Mutating a minibinder against Aeropyrum peroxiredoxin

The target, a peroxiredoxin from Aeropyrum: MLKPGDKLPPISGQSLNGSYIRLNAEHLPPGGAVIVIASSESKLKPFEKLLDEFNKLKSTVLAILPRKPPARKRQAKHGRLTVVYDPGLDYLARIGLARRAFFSILRVNDAVIIVDNSLKIKAIIRGSRFEALALAALEALRKNLEES

The starting binder, 93 residues long: QNQDDVLDSFKSPAKAERFYSRKFEEAENPDSSDPDARQIRALARAPDEDLRALLEEFMGDLANAGVAPAVIDFSRRFLTEKFAELRARLRAQ

Predicted structure:
């Protein structure tokens, strides 16, 4: 469905406190963004570890998760990444990264999307091994910035 | 479509049991176009390792959707038994 060259729809969802979030191209830094789609928050750790490397490329890392953490954990996870929650899976389904699993439960397809500062998709990287995804995302971002 | 409506069926073991039972009853009708019924019929014919892997995957999906562990534990046991019953009936035919 989505492919390199397509425009990603403005990112929409909720903040941790439930406020509406909508992120358009004007919200992106010059190097664009690395958009991490993950089924759980623990999968974000490799991206947190490499955050300084992404920032050096004048880019941001933004995560989209299906569920907010339980209230008892929310304070501990407000650190380093911008996180957008999509609890109804409306956005993720719209972009083809949530699909129907057994008994109509929607499954989130883990992926990383590299976009430039106009939300134009430069790469889509799928996989379940998030340490490898984070390194592949960094390399893909470097290549895209070298070509521009 | 609305995951909140879907997830209402998984708020308790009793609700989950009613939901699963209805879907297995629907699966006995080969003309049913219900997507869940079709999946049940397909899984009933799958190799044992594929069924087991898909059930484990589904338990993970329930967990990621915020379903309580007690409901997940019930679902694992109940679905394991329901598929065993369905497979036995299909082999007897």
């Amino acid at each position: 469905m989505l492919k390199p060259g397509d425009k990603l729809p403005p990112i929409s969802g909720q903040s941790l406190n439930g406020s509406y979030i909508r992120l358009n191209a004007e919200h992106l830094p010059p190097g664009g963004a690395v958009i991490v789609i993950a089924s759980s928050e623990s999968k974000l750790k490799p991206f947190e570890k490499l955050l300084d490397e992404f920032n050096k490329l004048k880019s941001t890392v933004l995560a989209i998760l299906p569920r907010k953490p339980p209230a008892r954990k929310r304070q501990a996870k407000h650190g380093r990444l911008t996180v957008v929650y999509d609890p109804g899976l409306d956005y993720l389904a719209r972009i083809g990264l949530a699909r129907r699993a057994f008994f109509s439960i929607l499954r989130v397809n883990d992926a990383v999307i590299i976009v430039d500062n106009s939300l134009k998709i430069k790469a889509i990287i799928r996989g379940s091994r998030f340490e490898a995804l984070a390194l592949a995302a960094l390399e893909a971002l470097r290549k895209n910035l070298e070509e521009s | 479509q609305n995951q909140d409506d879907v997830l209402d069926s998984f708020k308790s073991p009793a609700k989950a049991e009613r939901f699963y039972s209805r879907k297995f009853e629907e699966a006995e009708n080969p003309d049913s176009s219900d997507p869940d019924a079709r999946q049940i019929r397909a899984l009933a014919r799958a190799p044992d390792e594929d069924l087991r892997a898909l059930l484990e995957e589904f338990m993970g999906d329930l967990a990621n959707a915020g379903v309580a562990p007690a409901v997940i534990d019930f679902s694992r046991r109940f679905l394991t038994e329901k598929f065993a019953e369905l497979r036995a009936r299909l082999r007897a035919q």

The site centers on target residues A101 to R107, a stretch made mostly of strands that offers hydrophobic F102, F103, I105 and L106 beside positively charged R107. Below, residues belong to the binder unless marked as the target's. Every structure and binding effect here is computed, not measured.

1. E57 lies against target R107 and forms a salt bridge with it. Should we worry about what E57->A does to binding? Prediction: No, it seems to leave binding alone. A57 has no lasting contact, but D61 still pairs with target R107 and adds a salt bridge to target R99, which may compensate. We keep the starting design.

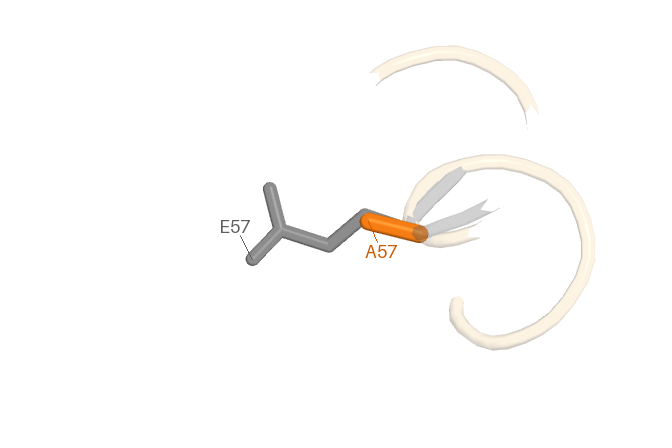
E57->A, with the old side chain gray and the new one orange; target residues, blue in the close-ups, are too distant to appear here. These views use one predicted model apiece and draw its polar contacts as dashes; the text goes by what most predictions agree on, which may be fewer bonds.

2. L54, in helix 4, makes no consistent contact with the target. How would L54->F change the interaction? Prediction: It would strengthen it greatly. F54 rests against target F102, so the larger aromatic ring probably fills space that leucine leaves open. The gain comes even though Q3 loses two hydrogen bonds to the target's backbone. This becomes the best design so far.

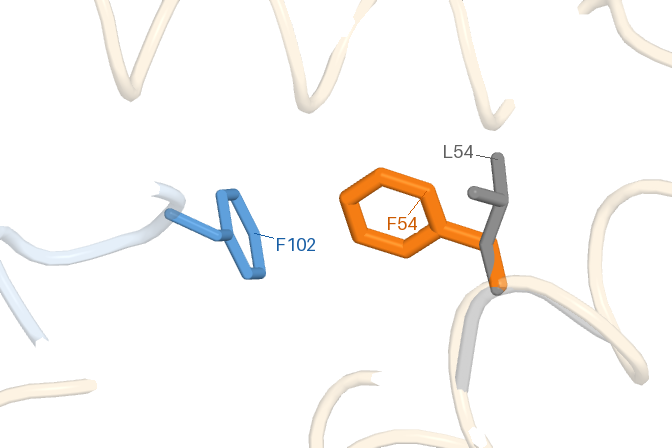
L54->F beside target F102.

3. Y20, in helix 2, sits against target F103. Does Y20->W weaken or strengthen the binder's grip? Prediction: It weakens it severely. The binder can no longer be placed reliably, so we have no new contacts to read. Perhaps the double ring is too bulky for the space around target F103. Y20 stays.

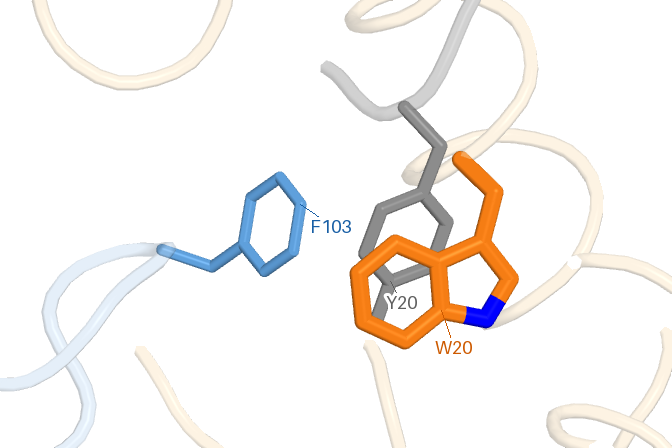
Y20->W with target F103.

4. Along helix 4, D61 forms a salt bridge with target R107, L62 touches target I105, and N64 meets target P66. Does D61->M/L62->I/N64->Q cost us anything? Prediction: Yes, much binding is lost. No trustworthy complex emerges. Removing the charge or reshaping the hydrophobic contact could be responsible, but we cannot separate the three mutations, and we keep none.

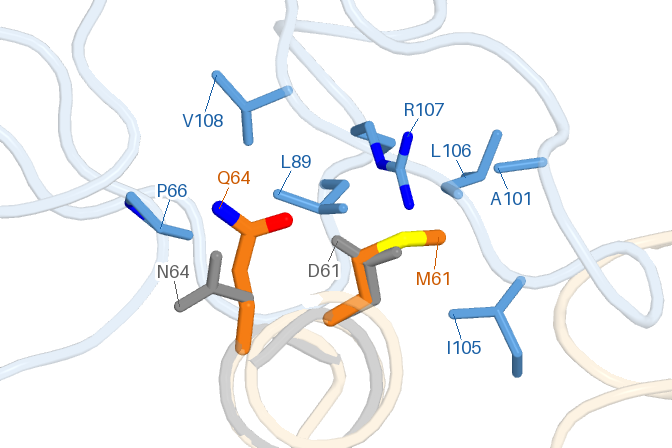
D61->M/N64->Q laid onto the earlier pose, near target residues including P66, I105 and R107.

5. Return to L62 and its contact with target I105. What does L62->Y do to affinity? Prediction: It lowers it sharply. The bound arrangement becomes uncertain. A long, rigid ring with a polar tip plausibly fits badly where leucine meets a hydrophobic neighbor, so we retain L62.

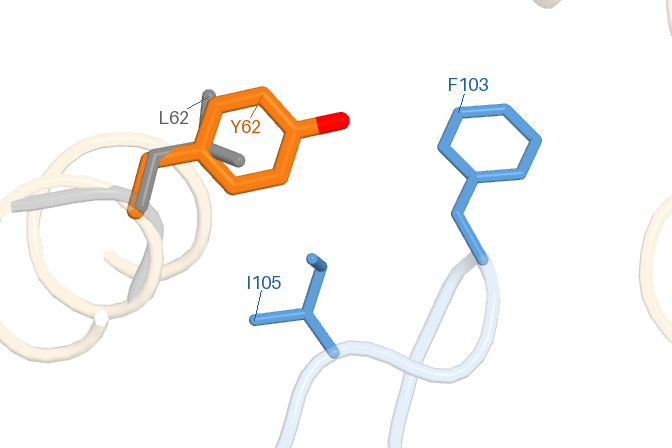
L62->Y laid onto the earlier pose, with target F103 and I105.

6. F10, in helix 1, also touches target I105. Does F10->W improve binding? Prediction: No, it makes binding worse. W10 reaches both target F103 and I105, but the binder shifts and N64 leaves target P66. Making room for the larger ring appears to cost more than the added contact returns. We set it aside.

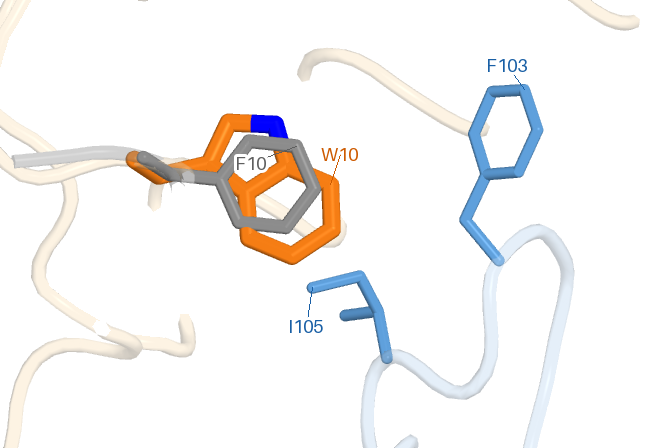
F10->W with target F103 and I105.

7. N2, in the loop before helix 1, only grazes target R100. Is N2->S any cause for concern? Prediction: No, it should enhance binding. S2 brushes the same arginine just as lightly, so the contacts do not explain the gain. S2 joins F54 in the best design so far.

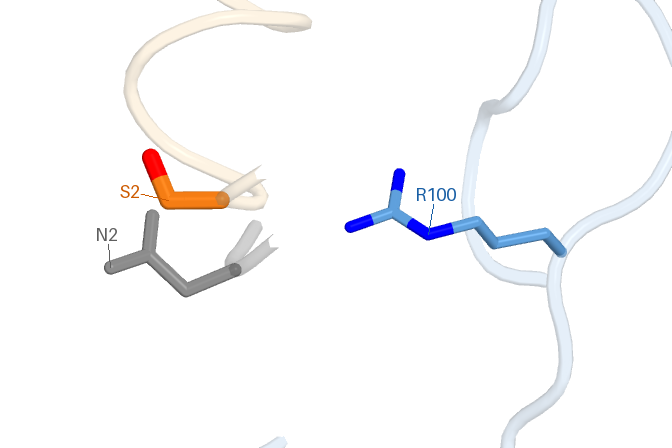
N2->S near target R100.

8. S2 now skims target R100, F10 meets target I105, and L43 has no stable partner. How would S2->K/F10->V/L43->M change the interaction? Prediction: It would weaken it greatly. K2 just reaches target S104, while V10 and M43 hold no contact. Q1 loses its backbone hydrogen bond to target R100, and F58 leaves target I105. Thinner packing around that isoleucine may contribute, though no single mutation can be blamed. All three are dropped.

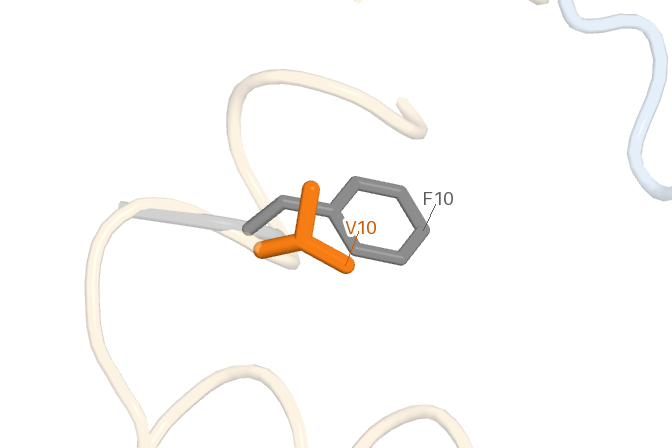
F10->V, with no target residue close enough to draw.

9. Q3 hydrogen-bonds to target R100 and lies against target L106. Does Q3->E tighten or loosen the grip? Prediction: It loosens it a great deal. E3 forms a salt bridge with target R100 and still touches target L106, but Q1 loses its bond to that arginine, and N64 lets go of target S39 and P66. Those losses may outweigh the new charge pair. The best design so far is unchanged.

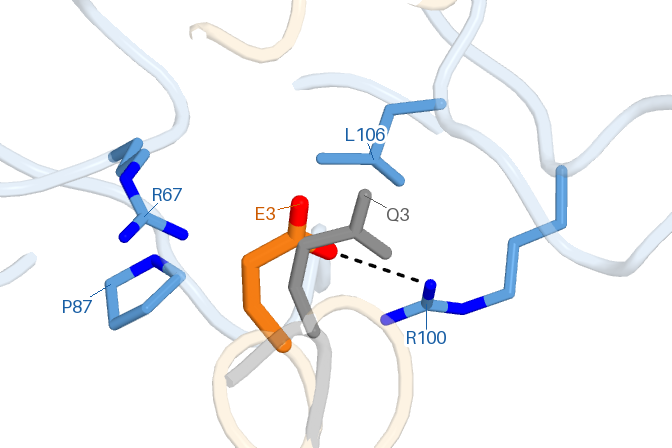
Q3->E among target R67, P87, R100 and L106.

10. F54 presses against target F102. Is there a price for F54->M? Prediction: Yes, binding is weaker. M54 still reaches target F102, but a flexible chain probably matches that ring less well than a flat aromatic face does. We keep F54.

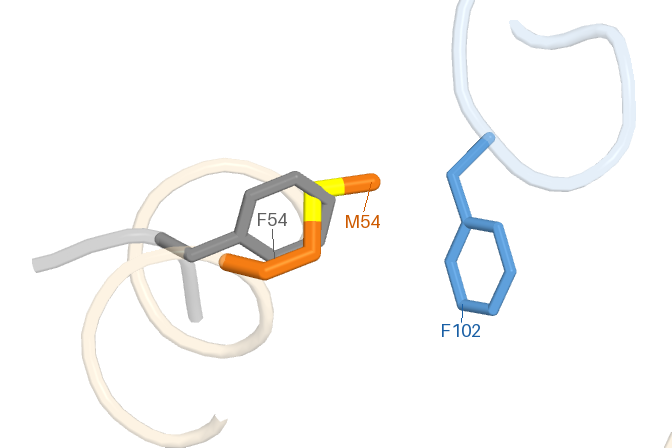
F54->M beside target F102.

11. A63 makes only glancing contact with target R67. What does A63->G do to affinity? Prediction: Nothing meaningful; affinity holds steady. The backbone of G63 hydrogen-bonds to target R67, a benefit perhaps offset by glycine's tendency to loosen a helix. A63 remains.

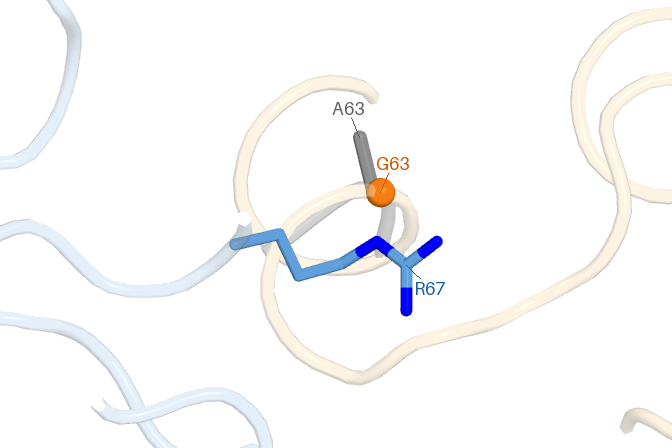
A63->G near target R67.

12. E57 still lies against target R107. Does E57->R improve binding? Prediction: No, it makes binding far worse. R57 finds no steady partner, and Q1 and N64 lose contacts too. Since alanine is tolerated here in the starting design, repulsion between two positive charges is a likelier cause than loss of the acid. E57 stays.

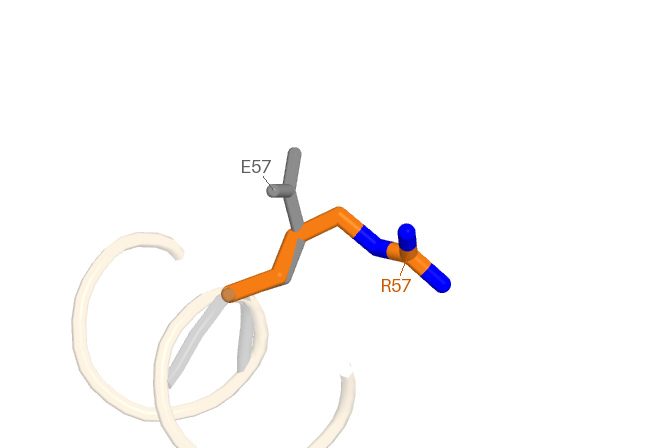
E57->R, with no target residue near enough to show.

13. Q3 contacts target R100 and L106, Y20 meets target F103, and A63 grazes target R67. Should Q3->F/Y20->W/A63->V worry us? Prediction: Yes, binding is expected to worsen greatly. There is no dependable pose to inspect. Y20->W does similar damage alone in trial 3 and could account for this, leaving the other two mutations unjudged. We take none forward.

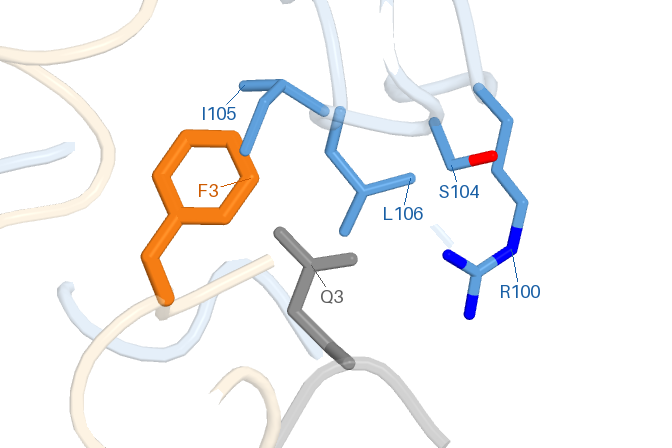
Q3->F laid onto the earlier pose, with target R100, S104, I105 and L106.

14. Consider F54 again, resting on target F102. How would F54->W alter the interaction? Prediction: It would weaken it sharply. W54 touches both target F102 and F103, while Q1 loses target R100 and N64 loses target S39 and P66. Of the four residues tried here, phenylalanine seems to have the best size and shape, reaching farther than leucine without tryptophan's bulk. It stays.

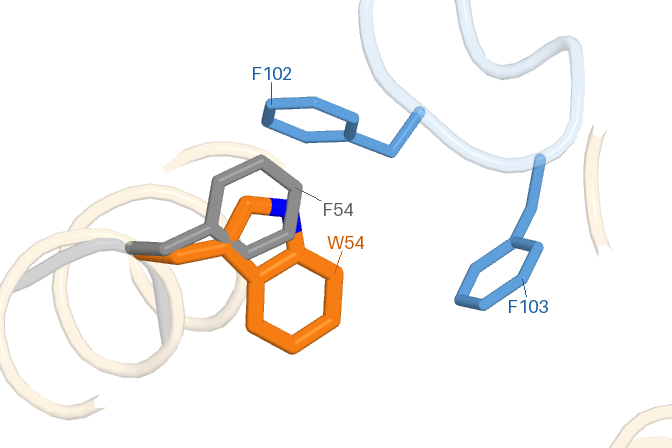
F54->W with target F102 and F103.

15. Q3 engages target R100 and L106, F10 touches target I105, and R52 has no regular contact. Does Q3->E/F10->L/R52->A weaken or strengthen the grip? Prediction: It strengthens it. E3 now forms a salt bridge with target R67, lies against target I105 and L106, and hydrogen-bonds to the latter's backbone. L10 and A52 hold no contact, but V6 gains target F103 and I105, and Q1 bonds to target S104. Since Q3->E alone does far worse, its surroundings evidently matter. The smaller L10 may let helix 1 settle differently, but neither it nor A52 is tested alone. All three enter the best design so far.

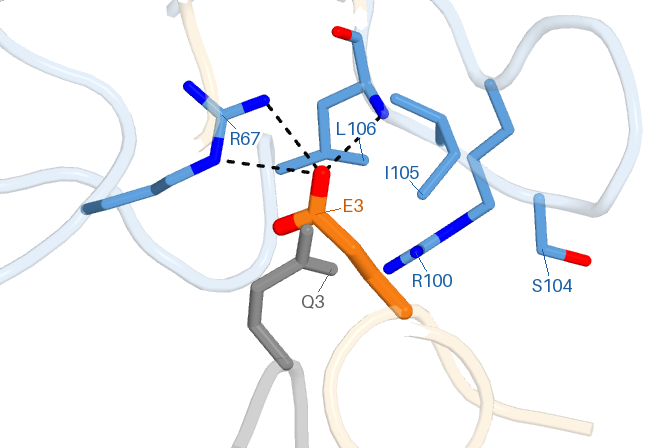
Q3->E among target R67, R100, S104, I105 and L106.

16. R38, A53 and K82 make no sustained contact with the target. Does R38->K/A53->E/K82->Q cost us anything? Prediction: No cost; binding holds. The replacements do not engage the target either, which likely explains why. We leave them out.

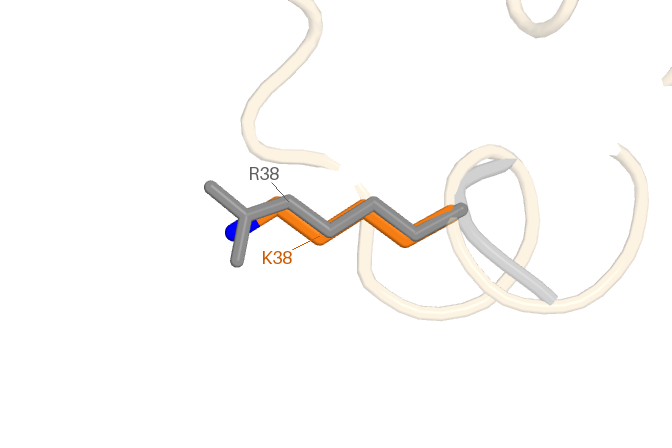
R38->K, with no target residue within drawing distance.

17. D50, in helix 4, has no steady partner on the target. What does D50->A do to affinity? Prediction: It leaves it about the same. A50 has no partner either, suggesting that this charge matters little to the interface. D50 is retained.

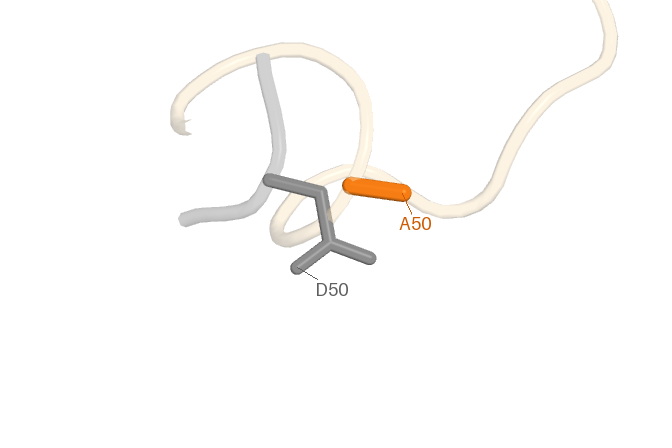
D50->A, with no target residue close enough to appear.

18. L7, in helix 1, nestles against target I105. Does L7->W improve binding? Prediction: No, it makes binding much worse. The complex cannot be modelled with confidence, possibly because tryptophan crowds a spot that leucine already fills. We keep L7.

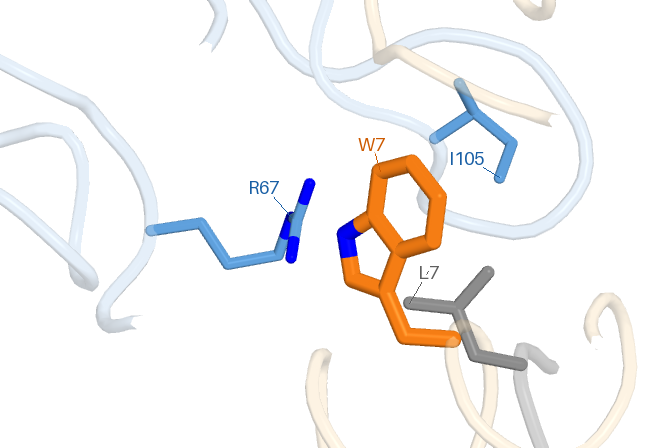
L7->W with target R67 and I105.

The best design overall comes from trial 15 and carries N2->S/Q3->E/F10->L/R52->A/L54->F. It is predicted to bind far better than the starting design, and its interface is modelled with confidence.

Its sequence: QSEDDVLDSLKSPAKAERFYSRKFEEAENPDSSDPDARQIRALARAPDEDLAAFLEEFMGDLANAGVAPAVIDFSRRFLTEKFAELRARLRAQ

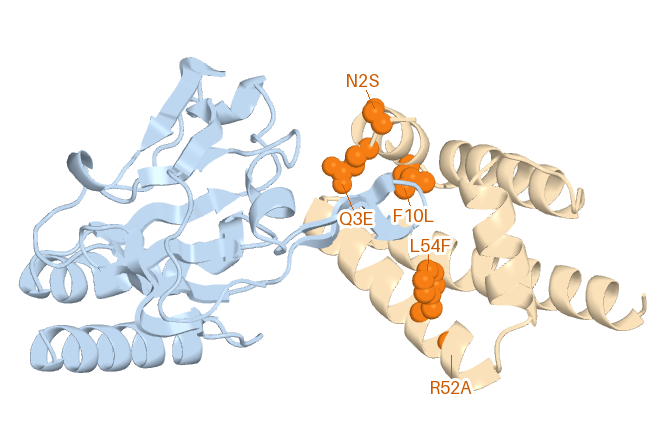
The final complex, with the target pale blue, the binder pale orange, and side chains that differ from the start as orange spheres.

What, then, does this target want from a binder? The predictions favor a closely fitted, largely hydrophobic surface around target F102, F103 and I105. Target F102 is covered by Q39, I40, L43, F54 and F58, with phenylalanine the preferred residue at binder position 54. Target F103 is met by V6, F19, Y20, K23, D36, I40 and F58. Target I105 is served by F58 and the aliphatic V6, L7 and L62.

Around that core, the predictions favor polar partners: acidic E57 and D61 facing target R107, though E57 appears dispensable, and N64 hydrogen-bonding to target S39. They also favor serine at binder position 2, and E3 paired with target R67, though that glutamate succeeds only in the company of L10 and A52. They argue against arginine at binder position 57, tyrosine at 62, and tryptophan at 7, 10, 20 or 54, even where the larger ring touches more of the target.